# Antibody mutations against a Gloeothece P-type ATPase

The target is a heavy metal translocating P-type ATPase from Gloeothece, possibly a single domain: MEYDVVHQVPGRVRYRIPQLAHDPELVENLQFLLGREEYVTEVRIKPFASSLVVSYQTESLSAEKVQTQLENLFKIADLVFPKEVQKKP

The starting antibody Fv, numbered sequentially along each chain: VH: EVQLVESGGGLVQPGGSLRLSCAASGFTVSDYWIHWVRQAPGKGLEWVARIKSDTGKIRYADSVKGRFTISADTSKNTAYLQMNSLRAEDTAVYYCARFNETDENPLTGFLYWGQGTLVTVSS VL: DIQMTQSPSSLSASVGDRVTITCRASQDLSVLSGYALAWYQQKPGKAPKLLIYWASTLQSGVPSRFSGSGSGTDFTLTISSLQPEDFATYYCQQYLLTSVTFGQGTKVEIK

Every structure and binding outcome here comes from a model, and none is measured.

## The face around target I76

Heavy-chain L107 rests on target I76, light-chain L32 on target L33 and I76, and light-chain L96 on target N72 and K75. Does heavy-chain L107->K + light-chain L32->M + L96->V leave binding intact?

No, predicted binding suffers badly, and no reliable pose emerges. A charge beside hydrophobic target I76 may be costly, though no mutation is isolated.

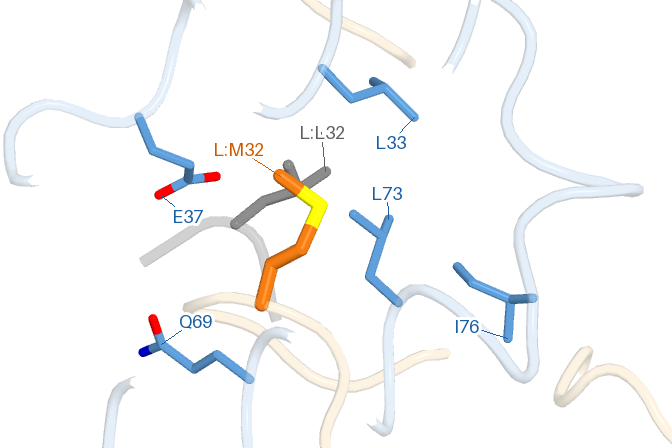
Light-chain L32->M, old side chain gray and new orange, with target L33, E37 and I76 in blue. Here and below, any dashes link polar atoms that lie close in one sampled model; the text follows the consensus of the predictions, so the two can differ.

Heavy-chain W33 contacts target D78, L79 and F81, and heavy-chain L107 meets target I76. Heavy-chain E101 and light-chain L29 graze target L79 and N72, respectively. Is heavy-chain W33->A + E101->Y + L107->G + light-chain L29->I better than the working design, worse, or the same?

Worse, by prediction. The pose is uncertain, so contacts cannot explain why.

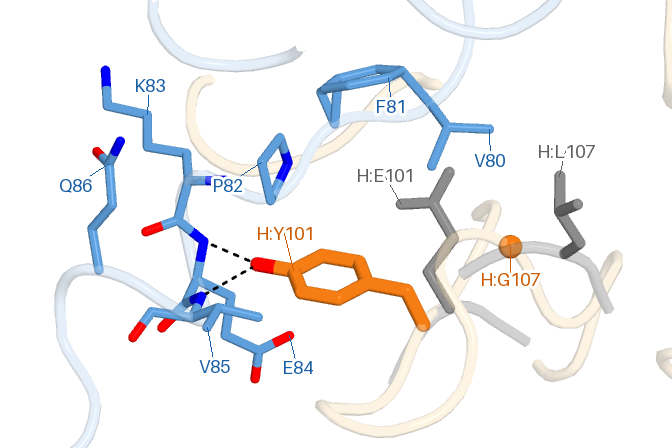
Heavy-chain E101->Y + L107->G with target V80 through Q86.

Light-chain S30 and L32 form backbone hydrogen bonds to target N72 and E37, respectively. Sort light-chain S30->G + L32->F into a bin: stronger, weaker, or no change.

Weaker in the model, with no dependable pose. Glycine may loosen the loop, or phenylalanine may crowd target L33 and I76.

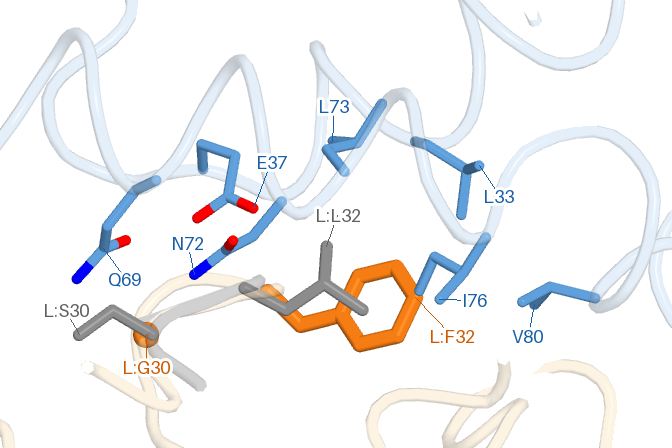
Light-chain S30->G + L32->F with target L33, Q69, N72 and I76.

Heavy-chain K57 skims target D23, E25 and D78, heavy-chain T102 lacks a stable contact, and light-chain L96 lies against target N72 and K75. Say we make heavy-chain K57->S + T102->V + light-chain L96->F. Gain, loss, or no real change?

A large predicted loss. The ring may be too bulky beside target N72, but without a trustworthy pose this is conjecture.

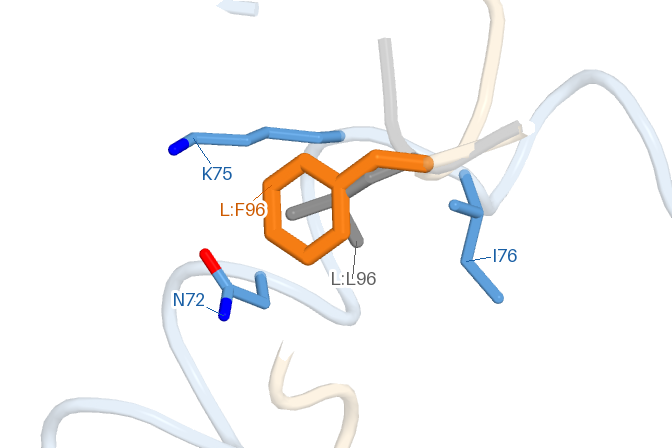
Light-chain L96->F, overlaid on the earlier pose, with target N72, K75 and I76.

## The target's K65 to I76 helix and adjoining loop

Heavy-chain E104 makes a backbone hydrogen bond to target R36, light-chain S30 contacts target Q69 and N72, and light-chain T98 has no lasting partner. Determine whether binding rises after heavy-chain E104->Y + light-chain S30->L + T98->G.

Yes, predicted binding rises, and this becomes the working design. Light-chain L30 adds packing on target K65, and light-chain G98 brushes target K75. Heavy-chain Y104 keeps the bond to target R36, while heavy-chain D103 loses its own. Leucine plausibly suits the lysine's hydrocarbon stem, though any of the three mutations may contribute.

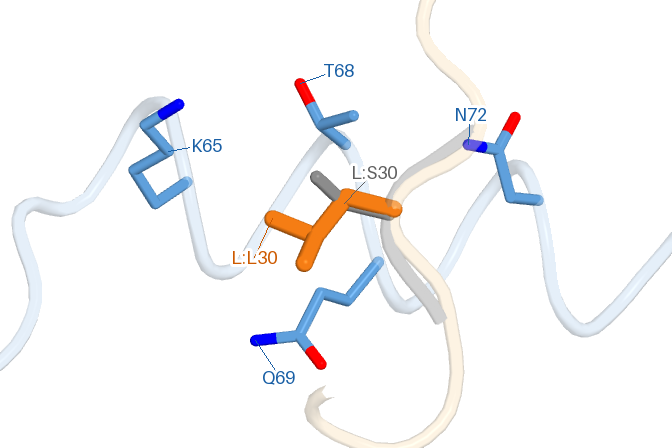
Light-chain S30->L with target K65, Q69 and N72.

Heavy-chain W33 hydrogen-bonds to target D78's backbone, and heavy-chain T55 grazes target E25. Light-chain S33 bonds to target E37 and Q69, and light-chain L96 meets target N72. Can I order heavy-chain W33->E + T55->V + light-chain S33->G + L96->K without losing binding?

No, expect a steep drop, with no reliable pose. Glutamate near target D78 and lysine near target K75 may be repelled, and glycine lacks serine's bonding hydroxyl.

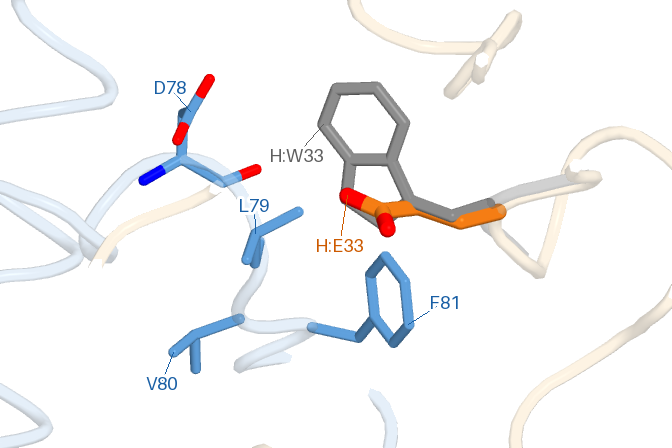
Heavy-chain W33->E, overlaid on the earlier pose, with target D78, L79 and F81.

Heavy-chain R50 and L107 both press on target L79, the leucine also on target I76. Does heavy-chain R50->S + L107->G leave binding intact?

No, modelled binding is severely impaired and the pose unresolved. Shortening both side chains probably uncovers this hydrophobic patch.

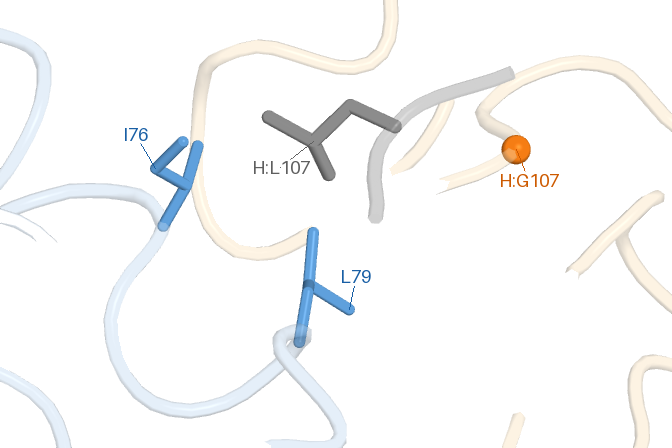
Heavy-chain L107->G, overlaid on the earlier pose, with target I76 and L79.

Light-chain Q27 hydrogen-bonds to target K75, and light-chain L29 grazes target N72. Light-chain L30 covers target K65 and Q69, and light-chain L32 covers target L33, E37 and L73. Is light-chain Q27->K + L29->D + L30->T + L32->G better, worse, or the same?

Far worse, by prediction, with no settled pose. Lost leucine packing and a lysine facing target K75 are plausible causes.

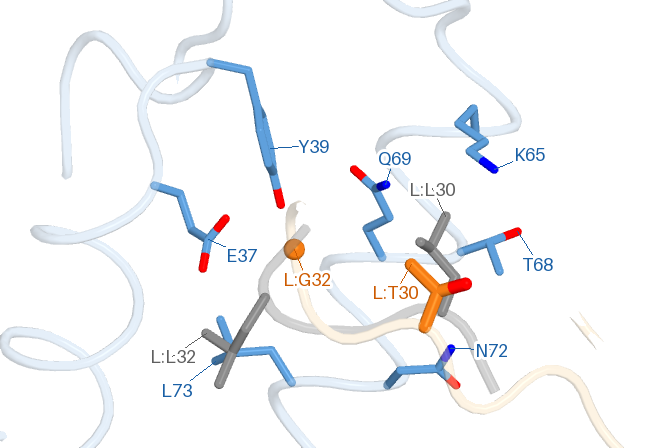
Light-chain L30->T + L32->G with target E37, K65, Q69 and L73.

Heavy-chain R59 forms a salt bridge with target D78, heavy-chain F99 has no stable contact, and light-chain L30 meets target K65, Q69 and N72. Sort heavy-chain R59->F + F99->K + light-chain L30->H: stronger, weaker, or no change?

Much weaker in the model, and the pose is uncertain. Histidine may pack less well than leucine, or the new lysine may disturb its own loop.

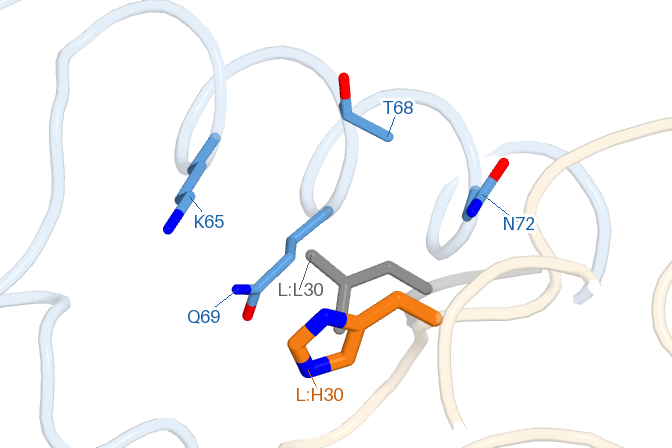
Light-chain L30->H with target K65, Q69 and N72.

## The CDR3 loops and their neighbors

Light-chain Y95 grazes target I76, and light-chain L97 leans on target K75. Say we make light-chain Y95->F + L97->G. Gain, loss, or no real change?

A predicted gain, and both mutations carry forward. Light-chain F95 brushes target I76 and L79, light-chain G97 has no lasting contact, and heavy-chain D31 now meets target K83. The leucine appears dispensable, but these contacts hardly explain the gain.

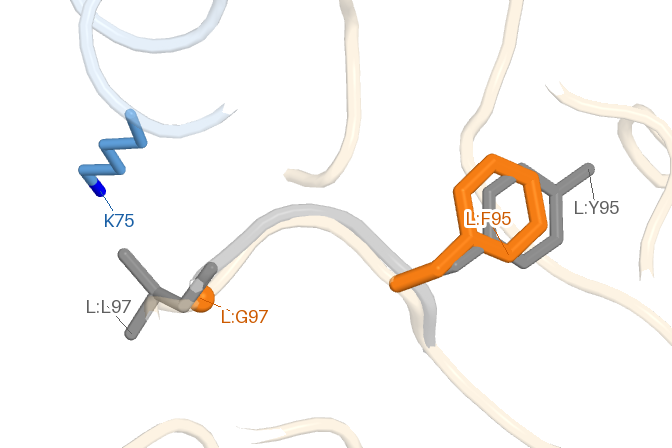
Light-chain Y95->F + L97->G with target K75.

Heavy-chain W33 contacts target D78 and L79, heavy-chain F99 and T102 lack stable partners, and light-chain F95 skims target I76 and L79. Determine whether binding rises after heavy-chain W33->V + F99->M + T102->N + light-chain F95->G.

Yes, it rises in the model, giving a new working design with a shifted pose. Heavy-chain V33 sits on target F81, heavy-chain M99 still lacks a partner, heavy-chain N102 brushes target Q86 and K87, and light-chain G95 brushes target I76.

Heavy-chain K52 gains a salt bridge to target E25 and packing on target L79. However, heavy-chain D54 nears the like-charged target E25, and the target K83 contact disappears. Removing bulky rings may permit a better overall fit.

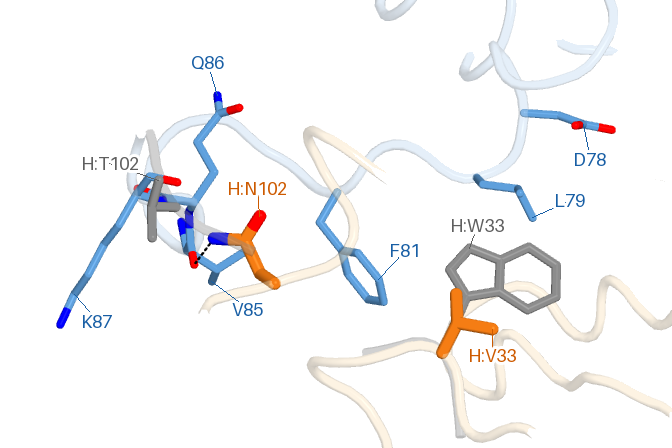
Heavy-chain W33->V + T102->N with target L79, F81, Q86 and K87.

Light-chain D28 contacts target T68 and N72, while light-chain G95 grazes target I76. Can I order light-chain D28->N + G95->F without losing binding?

No, binding is expected to drop. Both positions keep their contacts, but heavy-chain R59 loses its bridge to target D78. Removing a negative charge near target K65 might also matter, so the cause is unclear.

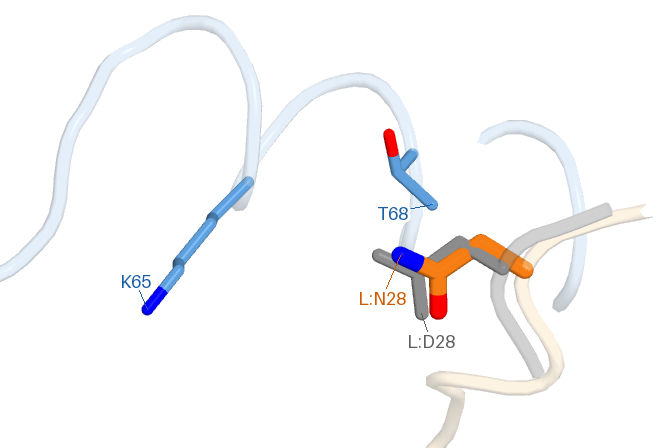
Light-chain D28->N with target K65 and T68.

Heavy-chain N100 and E101 and light-chain S99 have no persistent target contacts. Does heavy-chain N100->E + E101->S + light-chain S99->D leave binding intact?

Yes, predicted binding is essentially untouched, and the working design stays. The new residues also lack partners. Light-chain D28 gains a salt bridge to target K65, perhaps offsetting the one lost between heavy-chain R59 and target D78.

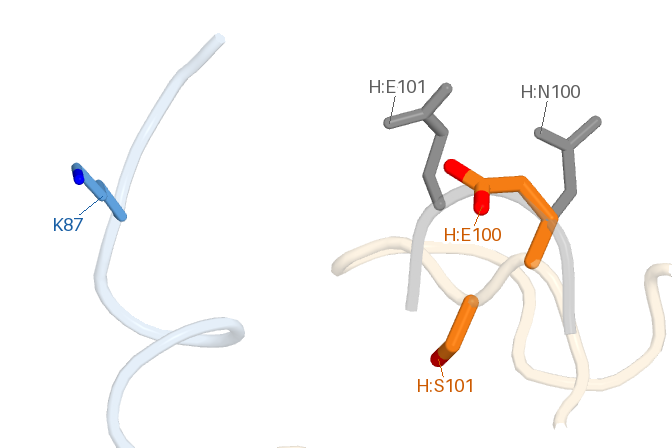
Heavy-chain N100->E + E101->S with target K87.

## Around target F81 and Q69

Heavy-chain S30 and D31 graze target F81, heavy-chain N102 skims target Q86 and K87, and light-chain L29 brushes target N72. Is heavy-chain S30->M + D31->E + N102->G + light-chain L29->A better, worse, or the same?

Far worse, by prediction. Heavy-chain G102 now skims target V85 and Q86, the other glancing contacts persist, and heavy-chain R59 loses its bridge. That explains little, since the previous variant tolerates losing the bridge. Altered loop shape is one possibility.

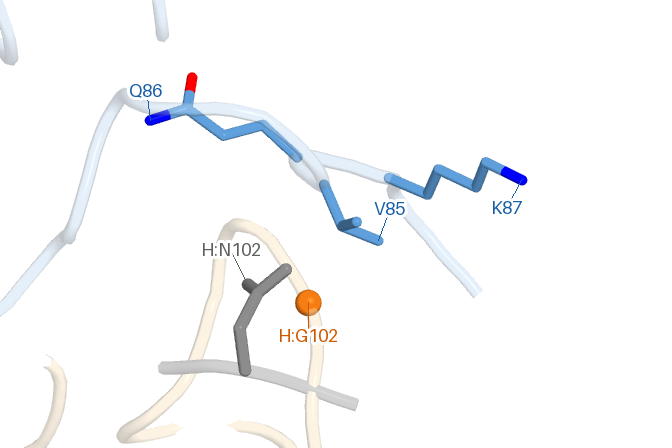
Heavy-chain N102->G with target V85, Q86 and K87.

Light-chain L29 grazes target N72, and light-chain L30 covers target K65 and Q69. Sort light-chain L29->N + L30->H: stronger, weaker, or no change?

Much weaker in the model. Histidine hydrogen-bonds to target Q69 but leaves target K65. Light-chain L32 trades target L73 for I76, light-chain S33 loses its bond to target E37, and heavy-chain K57 loses its bridge to target E25. The two leucines may help position the whole loop.

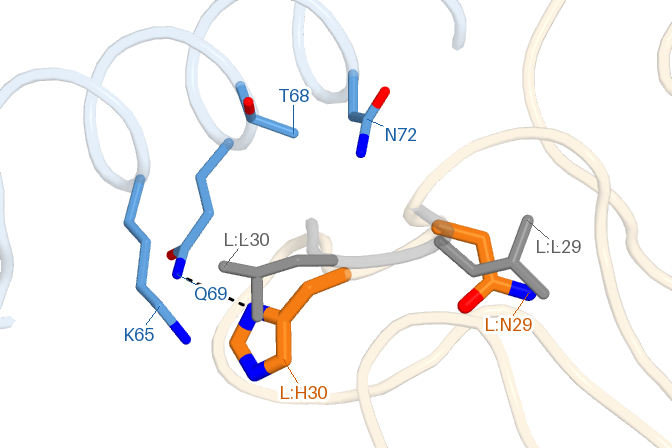
Light-chain L29->N + L30->H with target K65, Q69 and N72.

Heavy-chain Y32 grazes target F81, while heavy-chain K52 bridges to target E25 and lies along target L79 and F81. Light-chain S33 bonds to target E37 and Q69, and light-chain Y53 skims target P89. Say we make heavy-chain Y32->S + K52->Y + light-chain S33->D + Y53->L. Gain, loss, or no real change?

A large predicted loss. Heavy-chain Y52 retains only target F81, light-chain D33 only target Q69, and the other two lose contact. Heavy-chain K57 swaps its target E25 bridge for one to D78. Losing both bridges to target E25 and placing an acid beside target E37 are likely costs.

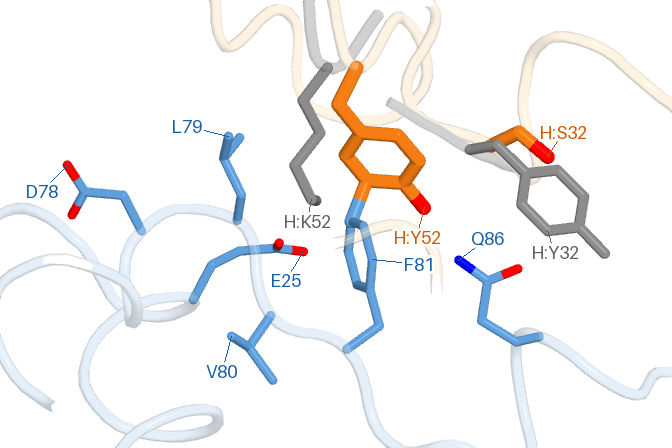
Heavy-chain Y32->S + K52->Y with target E25, L79 and F81.

Heavy-chain R59 bridges to target D78, and light-chain L30 meets target K65, Q69 and N72. Determine whether binding rises after heavy-chain R59->K + light-chain L30->M.

No, predicted binding stays flat, and neither mutation is kept. Methionine retains target Q69 and N72, and light-chain L32 adds target I76. Heavy-chain K59 has no stable contact, but heavy-chain K57 bridges to target D78, possibly compensating.

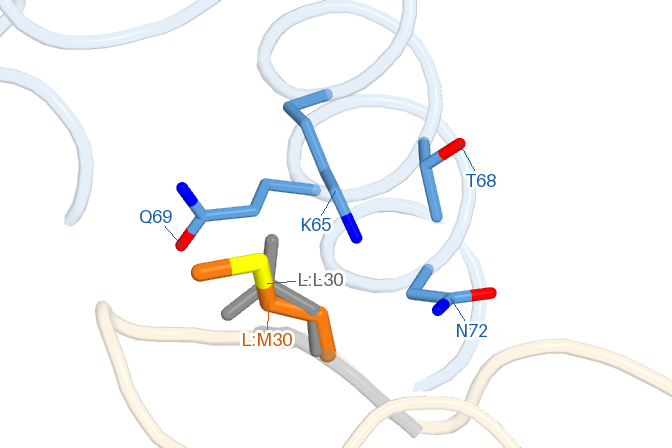
Light-chain L30->M with target K65, Q69 and N72.

## The whole interface

The best design is predicted to bind far better than the start. It carries heavy-chain W33->V + F99->M + T102->N + E104->Y and light-chain S30->L + Y95->G + L97->G + T98->G.

Its sequence: VH: EVQLVESGGGLVQPGGSLRLSCAASGFTVSDYVIHWVRQAPGKGLEWVARIKSDTGKIRYADSVKGRFTISADTSKNTAYLQMNSLRAEDTAVYYCARMNENDYNPLTGFLYWGQGTLVTVSS VL: DIQMTQSPSSLSASVGDRVTITCRASQDLLVLSGYALAWYQQKPGKAPKLLIYWASTLQSGVPSRFSGSGSGTDFTLTISSLQPEDFATYYCQQGLGGSVTFGQGTKVEIK

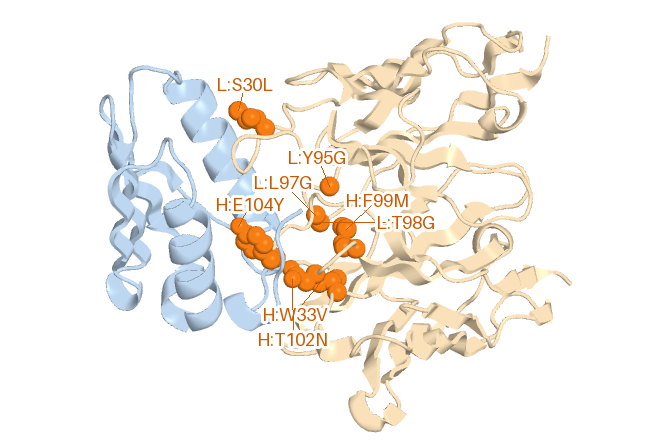
The final complex, target pale blue and binder pale orange, with side chains that differ from the start as orange spheres.

The predictions favor hydrophobic side chains at light-chain 30 to 32, against target L33, Q69, N72 and L73, with leucine or methionine at 30. They also favor keeping light-chain D28, L29 and L96, along with the hydrogen bonds from light-chain Q27 and S33 to target K75 and E37.

In the favored pose, positive heavy-chain K52, K57 and R59 face acidic target D23, E25 and D78, although the arginine's bridge seems replaceable. Heavy-chain V33 and R50 cover target F81 and L79, heavy-chain P106 meets target I76, and aromatic heavy-chain Y104 lies against target F32, L33, R36 and Q86.

Because every variant combines mutations, single-position advice is inference. The predictions favor avoiding glycine or lysine at heavy-chain 107, polar replacements for light-chain L29 and L30, substitutions at light-chain L32 and L96, and acids at position 33 of either antibody chain.